The chemical problem on this BTB domain-containing protein from Heteroderinae was how to cover a largely helical surface that mixes nonpolar side chains with charged ones. Burying nonpolar groups usually pays, while burying a charge without a partner costs.

Target sequence: MSKSDSLGGRMKRLLGTGDGADVHFLVEEGDEQELLPAHTQILMASSDVFEAMFRFDARNAKVAGAAGTVKEVKPVEVPDVEVGAFKTMLAFIYADDLRGLNGENAIAVLCAANKYDVDGLVKACVDFPKAKLSNVFIALVQARFLGKE

Starting 92-residue minibinder: MSEKEVIKRWIKVLKKILKKIKKAKEFNVEDLLKYYIERRLAKMVQDDGDPSDHPEIREVIKKFVKEMAEADNVDELEKIVKDTLKDLEALL

A model of the two together, with the target as the first chain:
Amino acid sequence: MSKSDSLGGRMKRLLGTGDGADVHFLVEEGDEQELLPAHTQILMASSDVFEAMFRFDARNAKVAGAAGTVKEVKPVEVPDVEVGAFKTMLAFIYADDLRGLNGENAIAVLCAANKYDVDGLVKACVDFPKAKLSNVFIALVQARFLGKE
Amino acid sequence: MSEKEVIKRWIKVLKKILKKIKKAKEFNVEDLLKYYIERRLAKMVQDDGDPSDHPEIREVIKKFVKEMAEADNVDELEKIVKDTLKDLEALL
């Protein structure tokens, strides 16, 4: 059975194209900003934080429309989250995809997953396979910095 | 690099590491933090080139390496990094 049209593969394409996106995240870290399209129904299914966020936004849009203001779609600001970590969280939410998770970003991804209550990703980061690098680190520091004593 | 430049670079990197430890403290992920810390510092040491002739920081770093190997929880990791920062700053 071919997996080229798997649900996961289709969800990743949806994330990548942003087709039908009804929300944008402005994700900021340092001097970098990135605007990321997303789909509220998918986010709400995966996260109580997103569920509350977008249910509340729907109520606010209804109130704003009643007040006669010009309706503008504002991006959701995401300060204090690394862009790569947010993208990794979205890939997990959409397609159960952990390929972006590595030893260099696992802490940042953990923090993002906790902020948005993505429990499966929190667990994946906590359980991230940790090679025994202590021997390599000790050997490198001894060879380069401390000498062989 | 001069010994003072090496010390300042270690301080800069360890301060960044301390921020990561504090952000991740509630998750009790000492093994993941230890893995992150070790990789970050190994990269810094590898990028420094010739490691010779840094005797004043050698005992501080030797102690740090030994304590990191023995650490069992995030609070110990935090204390080790803070103490190492204090020791390195005293050498400036």
């Amino acid at each position: 059975m071919s997996k080229s049209d798997s649900l996961g593969g289709r969800m990743k394409r949806l994330l990548g194209t942003g087709d039908g996106a009804d929300v944008h995240f402005l994700v900021e870290e340092g001097d970098e900003q990135e605007l990321l399209p997303a789909h509220t129904q998918i986010l709400m299914a995966s996260s109580d934080v997103f569920e509350a966020m977008f249910r509340f936004d729907a109520r606010n849009a209804k109130v704003a429309g009643a007040a006669g203001t010009v309706k503008e779609v504002k991006p959701v600001e995401v300060p204090d989250v690394e862009v790569g970590a947010f993208k990794t969280m979205l890939a997990f939410i959409y397609a159960d995809d952990l390929r972006g998770l590595n030893g260099e970003n696992a802490i940042a991804v953990l923090c993002a997953a906790n902020k948005y209550d993505v429990d499966g990703l929190v667990k994946a980061c906590v359980d991230f396979p940790k090679a025994k690098l202590s021997n390599v680190f000790i050997a490198l520091v001894q060879a380069r910095f401390l000498g062989k004593e | 690099m001069s010994e003072k430049e090496v010390i300042k670079r270690w301080i800069k990197v360890l301060k960044k590491i301390l921020k990561k430890i504090k952000k991740a403290k509630e998750f009790n992920v000492e093994d993941l933090l230890k893995y992150y810390i070790e990789r970050r510092l190994a990269k810094m040491v590898q990028d420094d080139g010739d490691p010779s002739d840094h005797p004043e920081i050698r005992e501080v770093i030797k102690k740090f390496v030994k304590e990191m190997a023995e650490a069992d929880n995030v609070d110990e990791l935090e204390k080790i990094v803070k103490d190492t920062l204090k020791d390195l700053e005293a050498l400036l």

All structures here, and every gain, loss or tie, were computed rather than measured. Each variant was made from the best design so far, and mutations always refer to the binder.

The first variant put isoleucine in place of Glu38, a helix 2 residue that lay against target Phe137. This was predicted to loosen the binder's grip, and no reliable bound structure emerged. A nonpolar side chain beside a phenyl ring sounds reasonable, but beta-branched isoleucine may have suited this helical position poorly.

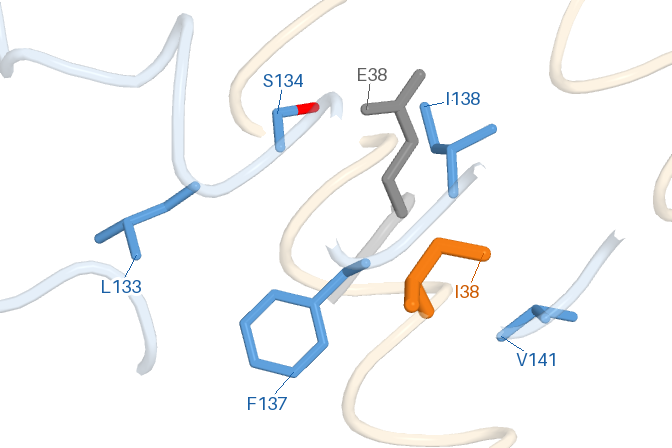
Isoleucine (orange) in place of Glu38 (gray), with target residues including Phe137, Ile138 and Val141 in blue. The close-ups each come from a single predicted structure, whose polar contacts are dashed; the text goes by what most predictions agree on, which may be fewer bonds.

Next came tyrosine in place of Lys34, also in helix 2, which had no consistent contact with the target. The variant was a weaker predicted binder than the starting design. It could not be placed with confidence, and the contacts offered no explanation.

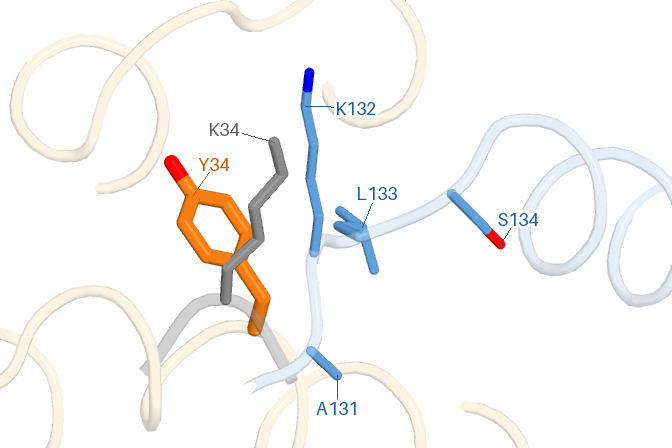
Tyrosine in place of Lys34, near target Lys132, Leu133 and Ser134.

Arginine in place of Tyr36 changed a helix 2 residue that only brushed target Glu104. Predicted affinity fell, and the binding geometry became uncertain. Although arginine could in principle pair with nearby acids, the aromatic ring may have offered packing that a flexible cation could not.

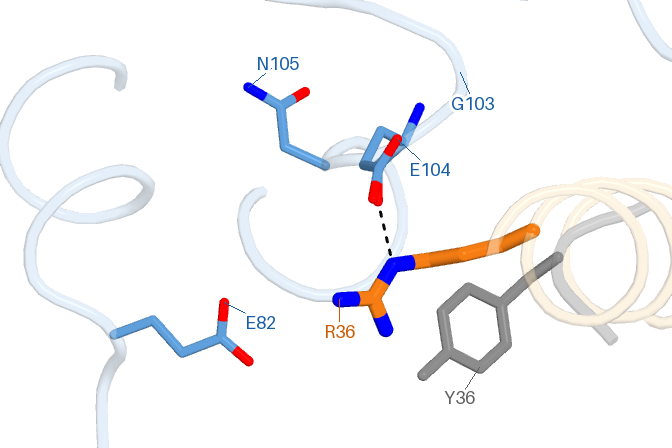
Arginine in place of Tyr36, near target Glu82 and Glu104.

Asparagine in place of Leu32 altered the helix 2 side chain nestled against target Ala106, Ile107 and Phe128. The mutation compromised computed affinity, leaving no convincing complex. A polar amide would probably have shed water in that nonpolar patch without finding hydrogen bonds in return.

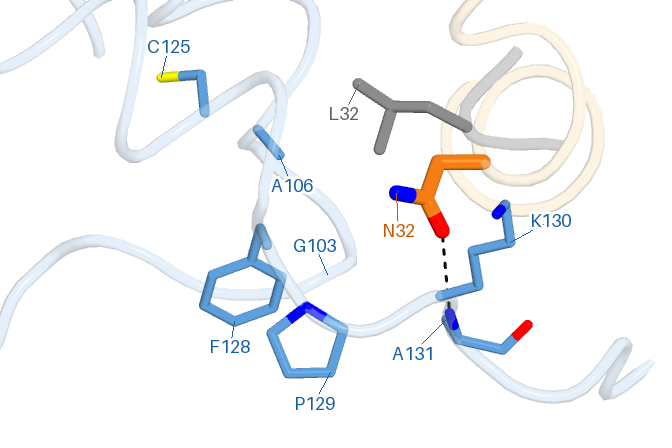
Asparagine in place of Leu32, near target Ala106, Cys125 and Phe128.

In helix 1, isoleucine went in place of Lys23, which rested on target Cys111. The predicted binding outlook was far better, and this became the best design so far. Ile23 touched target Leu110 as well as Cys111, suggesting that this patch preferred a compact hydrocarbon to a charged chain. Elsewhere, binder Tyr36 gained a hydrogen bond to target Glu82, binder Arg9 paired with target Asp31, and binder Lys20 reached target Cys111, while binder Val29 left target Leu110.

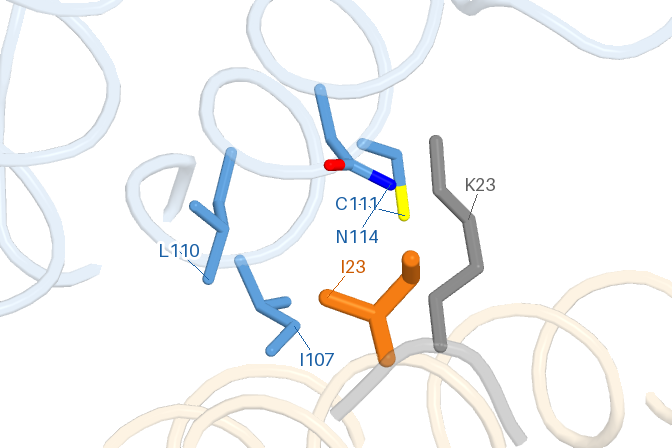
Isoleucine in place of Lys23, with the old binder laid onto the new pose, near target Leu110 and Cys111.

Next door, lysine in place of Ala24 replaced a methyl group that grazed target Ile107. Carrying it, the binder was expected to be far weaker than the best design so far. No dependable arrangement was found, plausibly because a long, charged side chain had little room against this nonpolar surface.

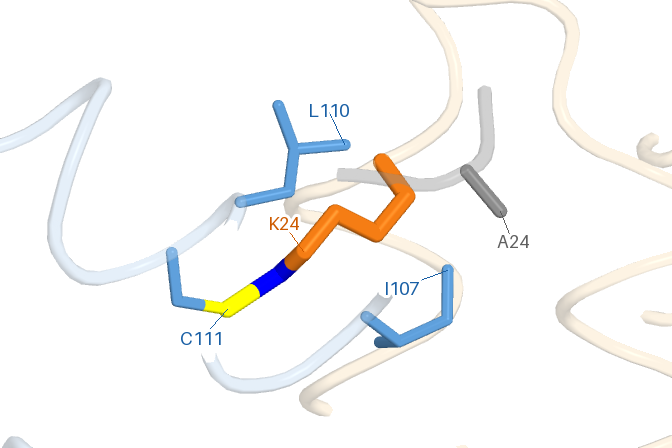
Lysine in place of Ala24, near target Ile107, Leu110 and Cys111.

Valine in place of Pro51 changed a loop residue that sat on target Phe145. Grafting it onto the Ile23 design improved the modelled grip, so it was carried forward. Valine touched the same ring, while binder Arg40 gained a salt bridge to target Glu82 and binder Arg9 lost its bridge to target Asp31. The loop may have settled differently, but the local contacts did not explain the gain.

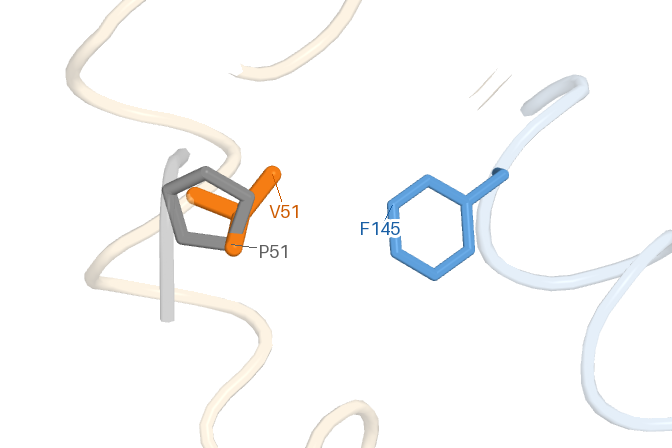
Valine in place of Pro51, beside target Phe145.

Alanine in place of Leu32 shortened a side chain that now lay against target Ala106 and Phe128. This variant was a far weaker predicted binder. Ala32 lost both contacts and only skimmed target Ile107. Together with the asparagine result, this suggested that the position needed both bulk and nonpolar character.

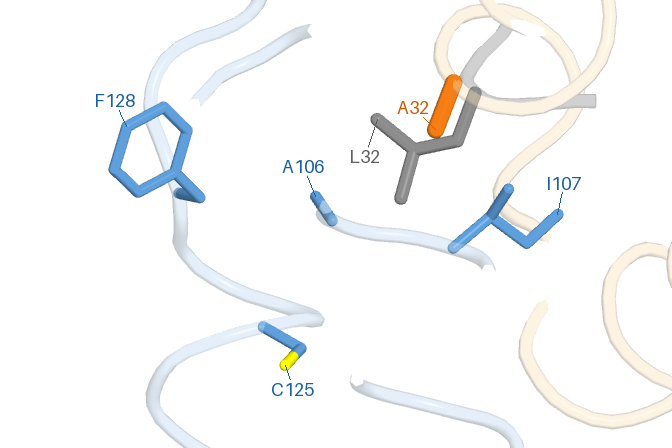
Alanine in place of Leu32, near target Ala106, Ile107 and Phe128.

Leucine in place of Ala24 revisited the light contact with target Ile107. Computed affinity dropped. Leu24 did reach target Ile107, Leu110 and Cys111, but binder Ile23 lost target Leu110, and binder Lys16 lost salt bridges to target Glu28 and Glu32. Since lysine had also fared badly here, size was a likely problem: a larger residue could make its own contacts while displacing its neighbours.

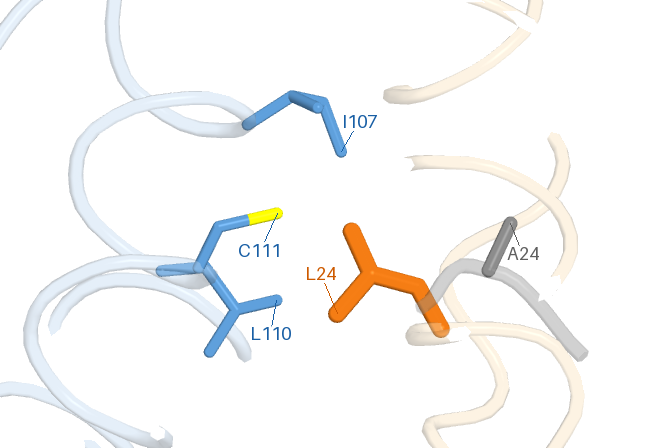
Leucine in place of Ala24, near target Ile107, Leu110 and Cys111.

In the loop after helix 1, phenylalanine went in place of Val29, which touched target Val126. The mutation sharply reduced predicted affinity. The ring lay on target Ala106, Ile107 and Leu110 instead, binder Leu32 lost target Ala106, and binder Lys16 again lost its salt bridges. Phenylalanine seemed to compete for the surface that binder Leu32 had occupied.

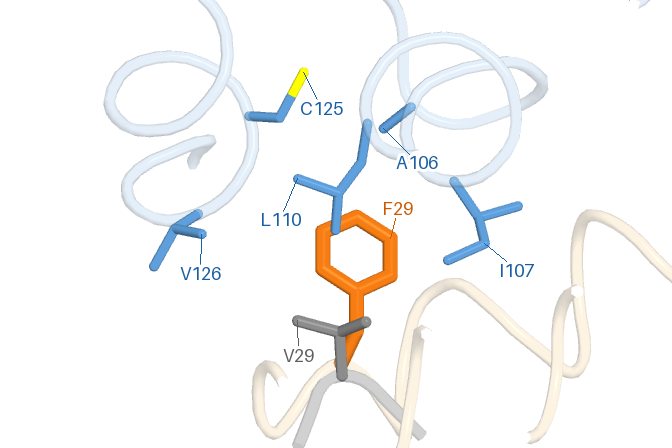
Phenylalanine in place of Val29, near target Ala106, Ile107, Leu110 and Val126.

One helix 2 variant combined leucine in place of Tyr36, tyrosine in place of Arg39, glutamine in place of Ala42 and aspartate in place of Val45. Tyr36 had hydrogen-bonded to target Glu82 and touched target Ile107, while Arg39 had formed a salt bridge with target Glu104. Ala42 had grazed target Val141, and Val45 had rested on target Arg144 and Phe145.

The computed outlook for binding was worse. Leu36 made only glancing contact with target Glu104, Tyr39 met target Glu104 and Phe137, Gln42 also met that ring, and Asp45 added a salt bridge to target Arg144. Losing the polar bonds to the target's glutamates may have outweighed the new pairing, though no single mutation could be blamed.

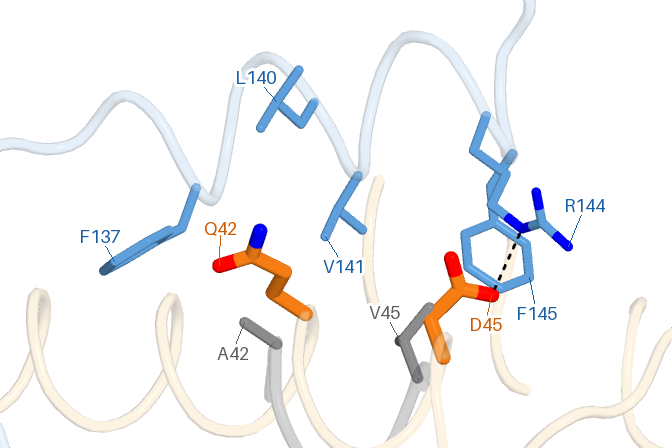
Aspartate in place of Val45 and glutamine in place of Ala42, near target Phe137, Val141, Arg144 and Phe145.

Another combination put phenylalanine in place of Ala42, proline back in place of Val51 and, in helix 3, arginine in place of Lys66 and leucine in place of Ala69. Ala42 and Lys66 had only brushed target Val141 and Gln142, respectively, while Val51 had touched target Phe145 and Ala69 target Ile138. Carrying all four, the binder was predicted to be stronger, and it became the best design so far.

Phe42 lay against target Phe137 and Leu140, Pro51 against target Phe145, Arg66 against target Leu146 and Leu69 against target Gln142. Binder Val65 also shifted onto target Phe145 and Leu146. Larger side chains probably covered this nonpolar target helix more fully, but the credit belonged to the set.

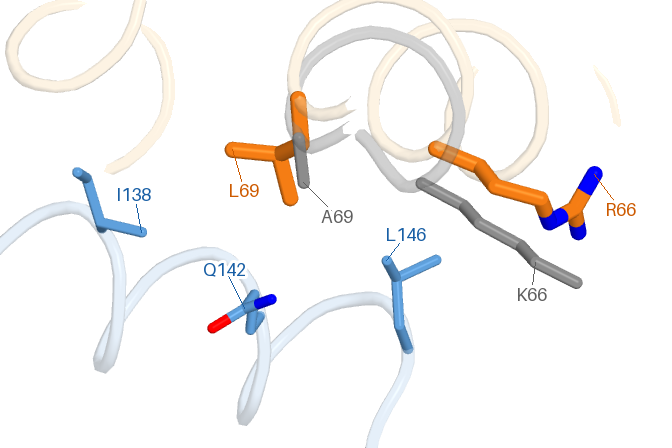
Leucine in place of Ala69 and arginine in place of Lys66, near target Ile138, Gln142 and Leu146.

Phenylalanine in place of Tyr35 removed the hydroxyl from a helix 2 residue touching target Gly103, Glu104, Leu133, Ser134 and Phe137. The change loosened the predicted grip. Of those contacts only target Leu133 remained, so the hydroxyl may have helped seat the ring between polar and nonpolar neighbours.

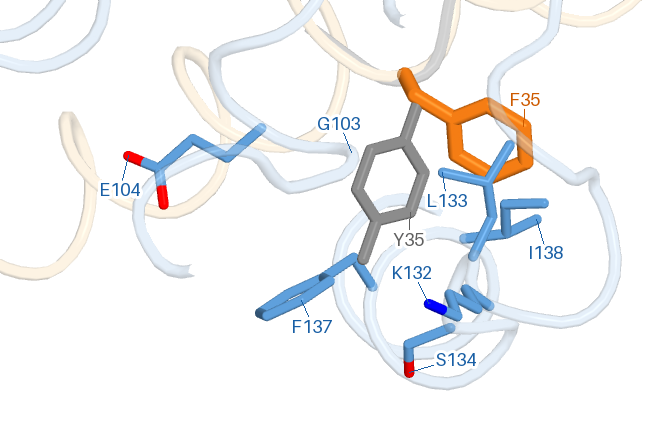
Phenylalanine in place of Tyr35, near target Gly103, Glu104, Leu133 and Phe137.

Phenylalanine in place of Leu33 enlarged a helix 2 residue resting on target Ile107. This variant was about equally effective as a modelled binder and was not kept. The ring retained the same partner, and contacts gained by binder Lys16 came with losses at binder Trp10, Tyr35 and Val45. Either nonpolar side chain apparently served.

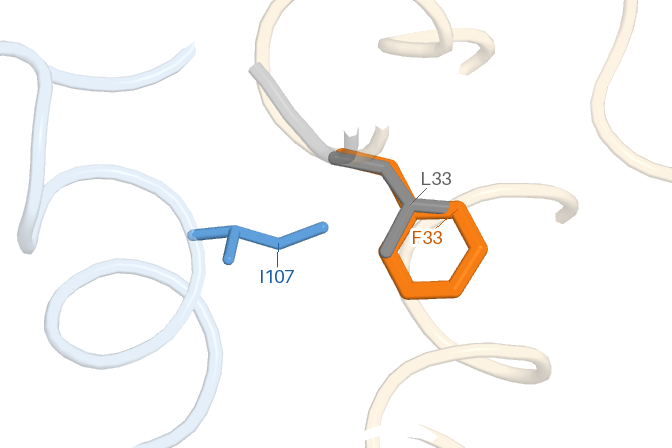
Phenylalanine in place of Leu33, beside target Ile107.

Further along helix 2, methionine went in place of Leu41, which leaned on target Val141. Predicted affinity was essentially unaltered, and leucine stayed. Met41 scarcely reached that valine, while binder Lys12 gained a salt bridge to target Glu32. The original contact may have been minor, or its weakening was offset.

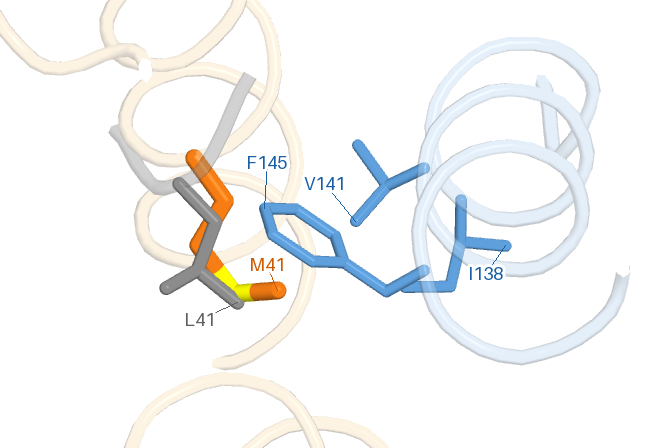
Methionine in place of Leu41, near target Ile138, Val141 and Phe145.

A further variant combined lysine in place of Ile23, leucine in place of both Phe27 and Val29, and isoleucine in place of Val65. Ile23 had touched target Ile107, Leu110, Cys111 and Asn114, and Phe27, in helix 1, had covered target Leu110, Asn114, Val122 and Val126. Val29 had met target Val126, and Val65 target Phe145 and Leu146.

The mutations severely compromised computed affinity, and no trustworthy complex resulted. Undoing the earlier gain at binder position 23 was a likely contributor, although the four effects could not be separated.

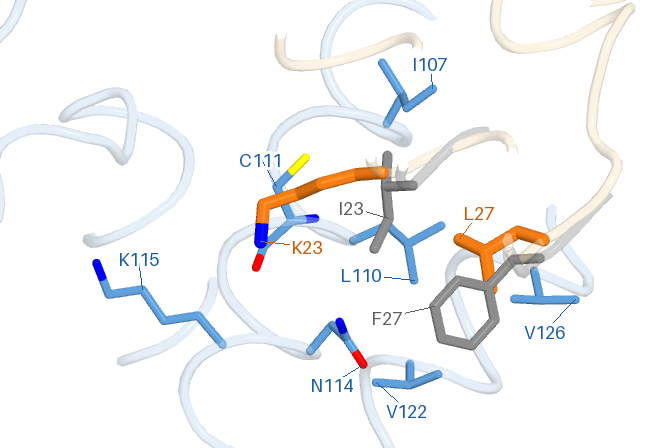
Leucine in place of Phe27 and lysine in place of Ile23, with the variant laid onto the earlier design's pose, near target Leu110, Cys111, Asn114 and Val126.

Serine in place of Pro51 put a small polar group where the loop met target Phe145. The predicted binding outlook was about neutral, so proline stayed. Ser51 made no lasting target contact, while binder Lys12 paired with target Glu32. In this background the loop contact appeared dispensable, despite valine's benefit in an earlier one.

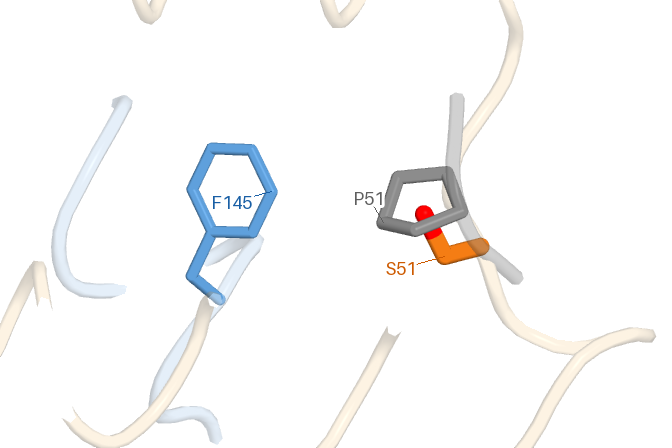
Serine in place of Pro51, near target Phe145.

The best design overall carried Ile23, Phe42, Arg66 and Leu69, with its original Pro51 restored, and was predicted to bind far better than the start, with a confidently modelled interface.

Final sequence: MSEKEVIKRWIKVLKKILKKIKIAKEFNVEDLLKYYIERRLFKMVQDDGDPSDHPEIREVIKKFVREMLEADNVDELEKIVKDTLKDLEALL

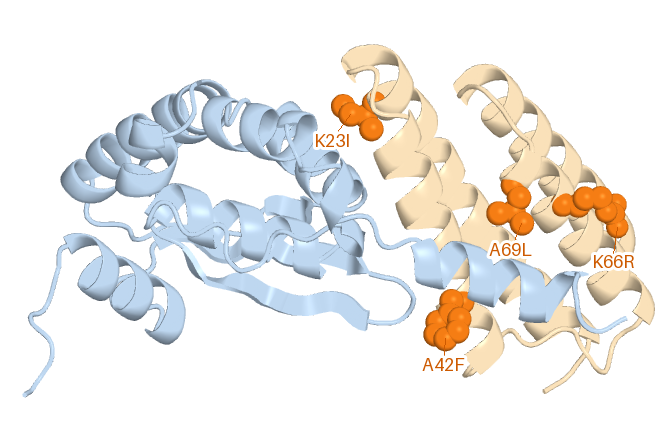
The whole final complex, with the target in pale blue, the binder in pale orange and side chains that differ from the start as orange spheres.

Overall, the predictions favored well-fitted nonpolar side chains on two target patches. Around target Ala106, Ile107, Leu110, Cys111 and Phe128, the clearest evidence was for isoleucine at binder position 23 and leucine at 32, with binder Phe27 packing alongside. Along the target helix from Phe137 to Leu146, they favored binder Phe42, Arg66 and Leu69 as a group. Between the patches, they preferred tyrosine at binder positions 35 and 36, and the best design paired target Glu82 with binder Lys20 and Tyr36, and target Glu104 with binder Arg39 and Lys43.

On the binder, the predictions argued against lysine at 23, a small or polar residue at 32, enlarging Ala24, an aromatic ring at 29, and the replacements tried for Lys34 and Glu38. Positions 33, 41 and 51 were more forgiving. Extra bulk was disfavored where it displaced a neighbour that was already well seated.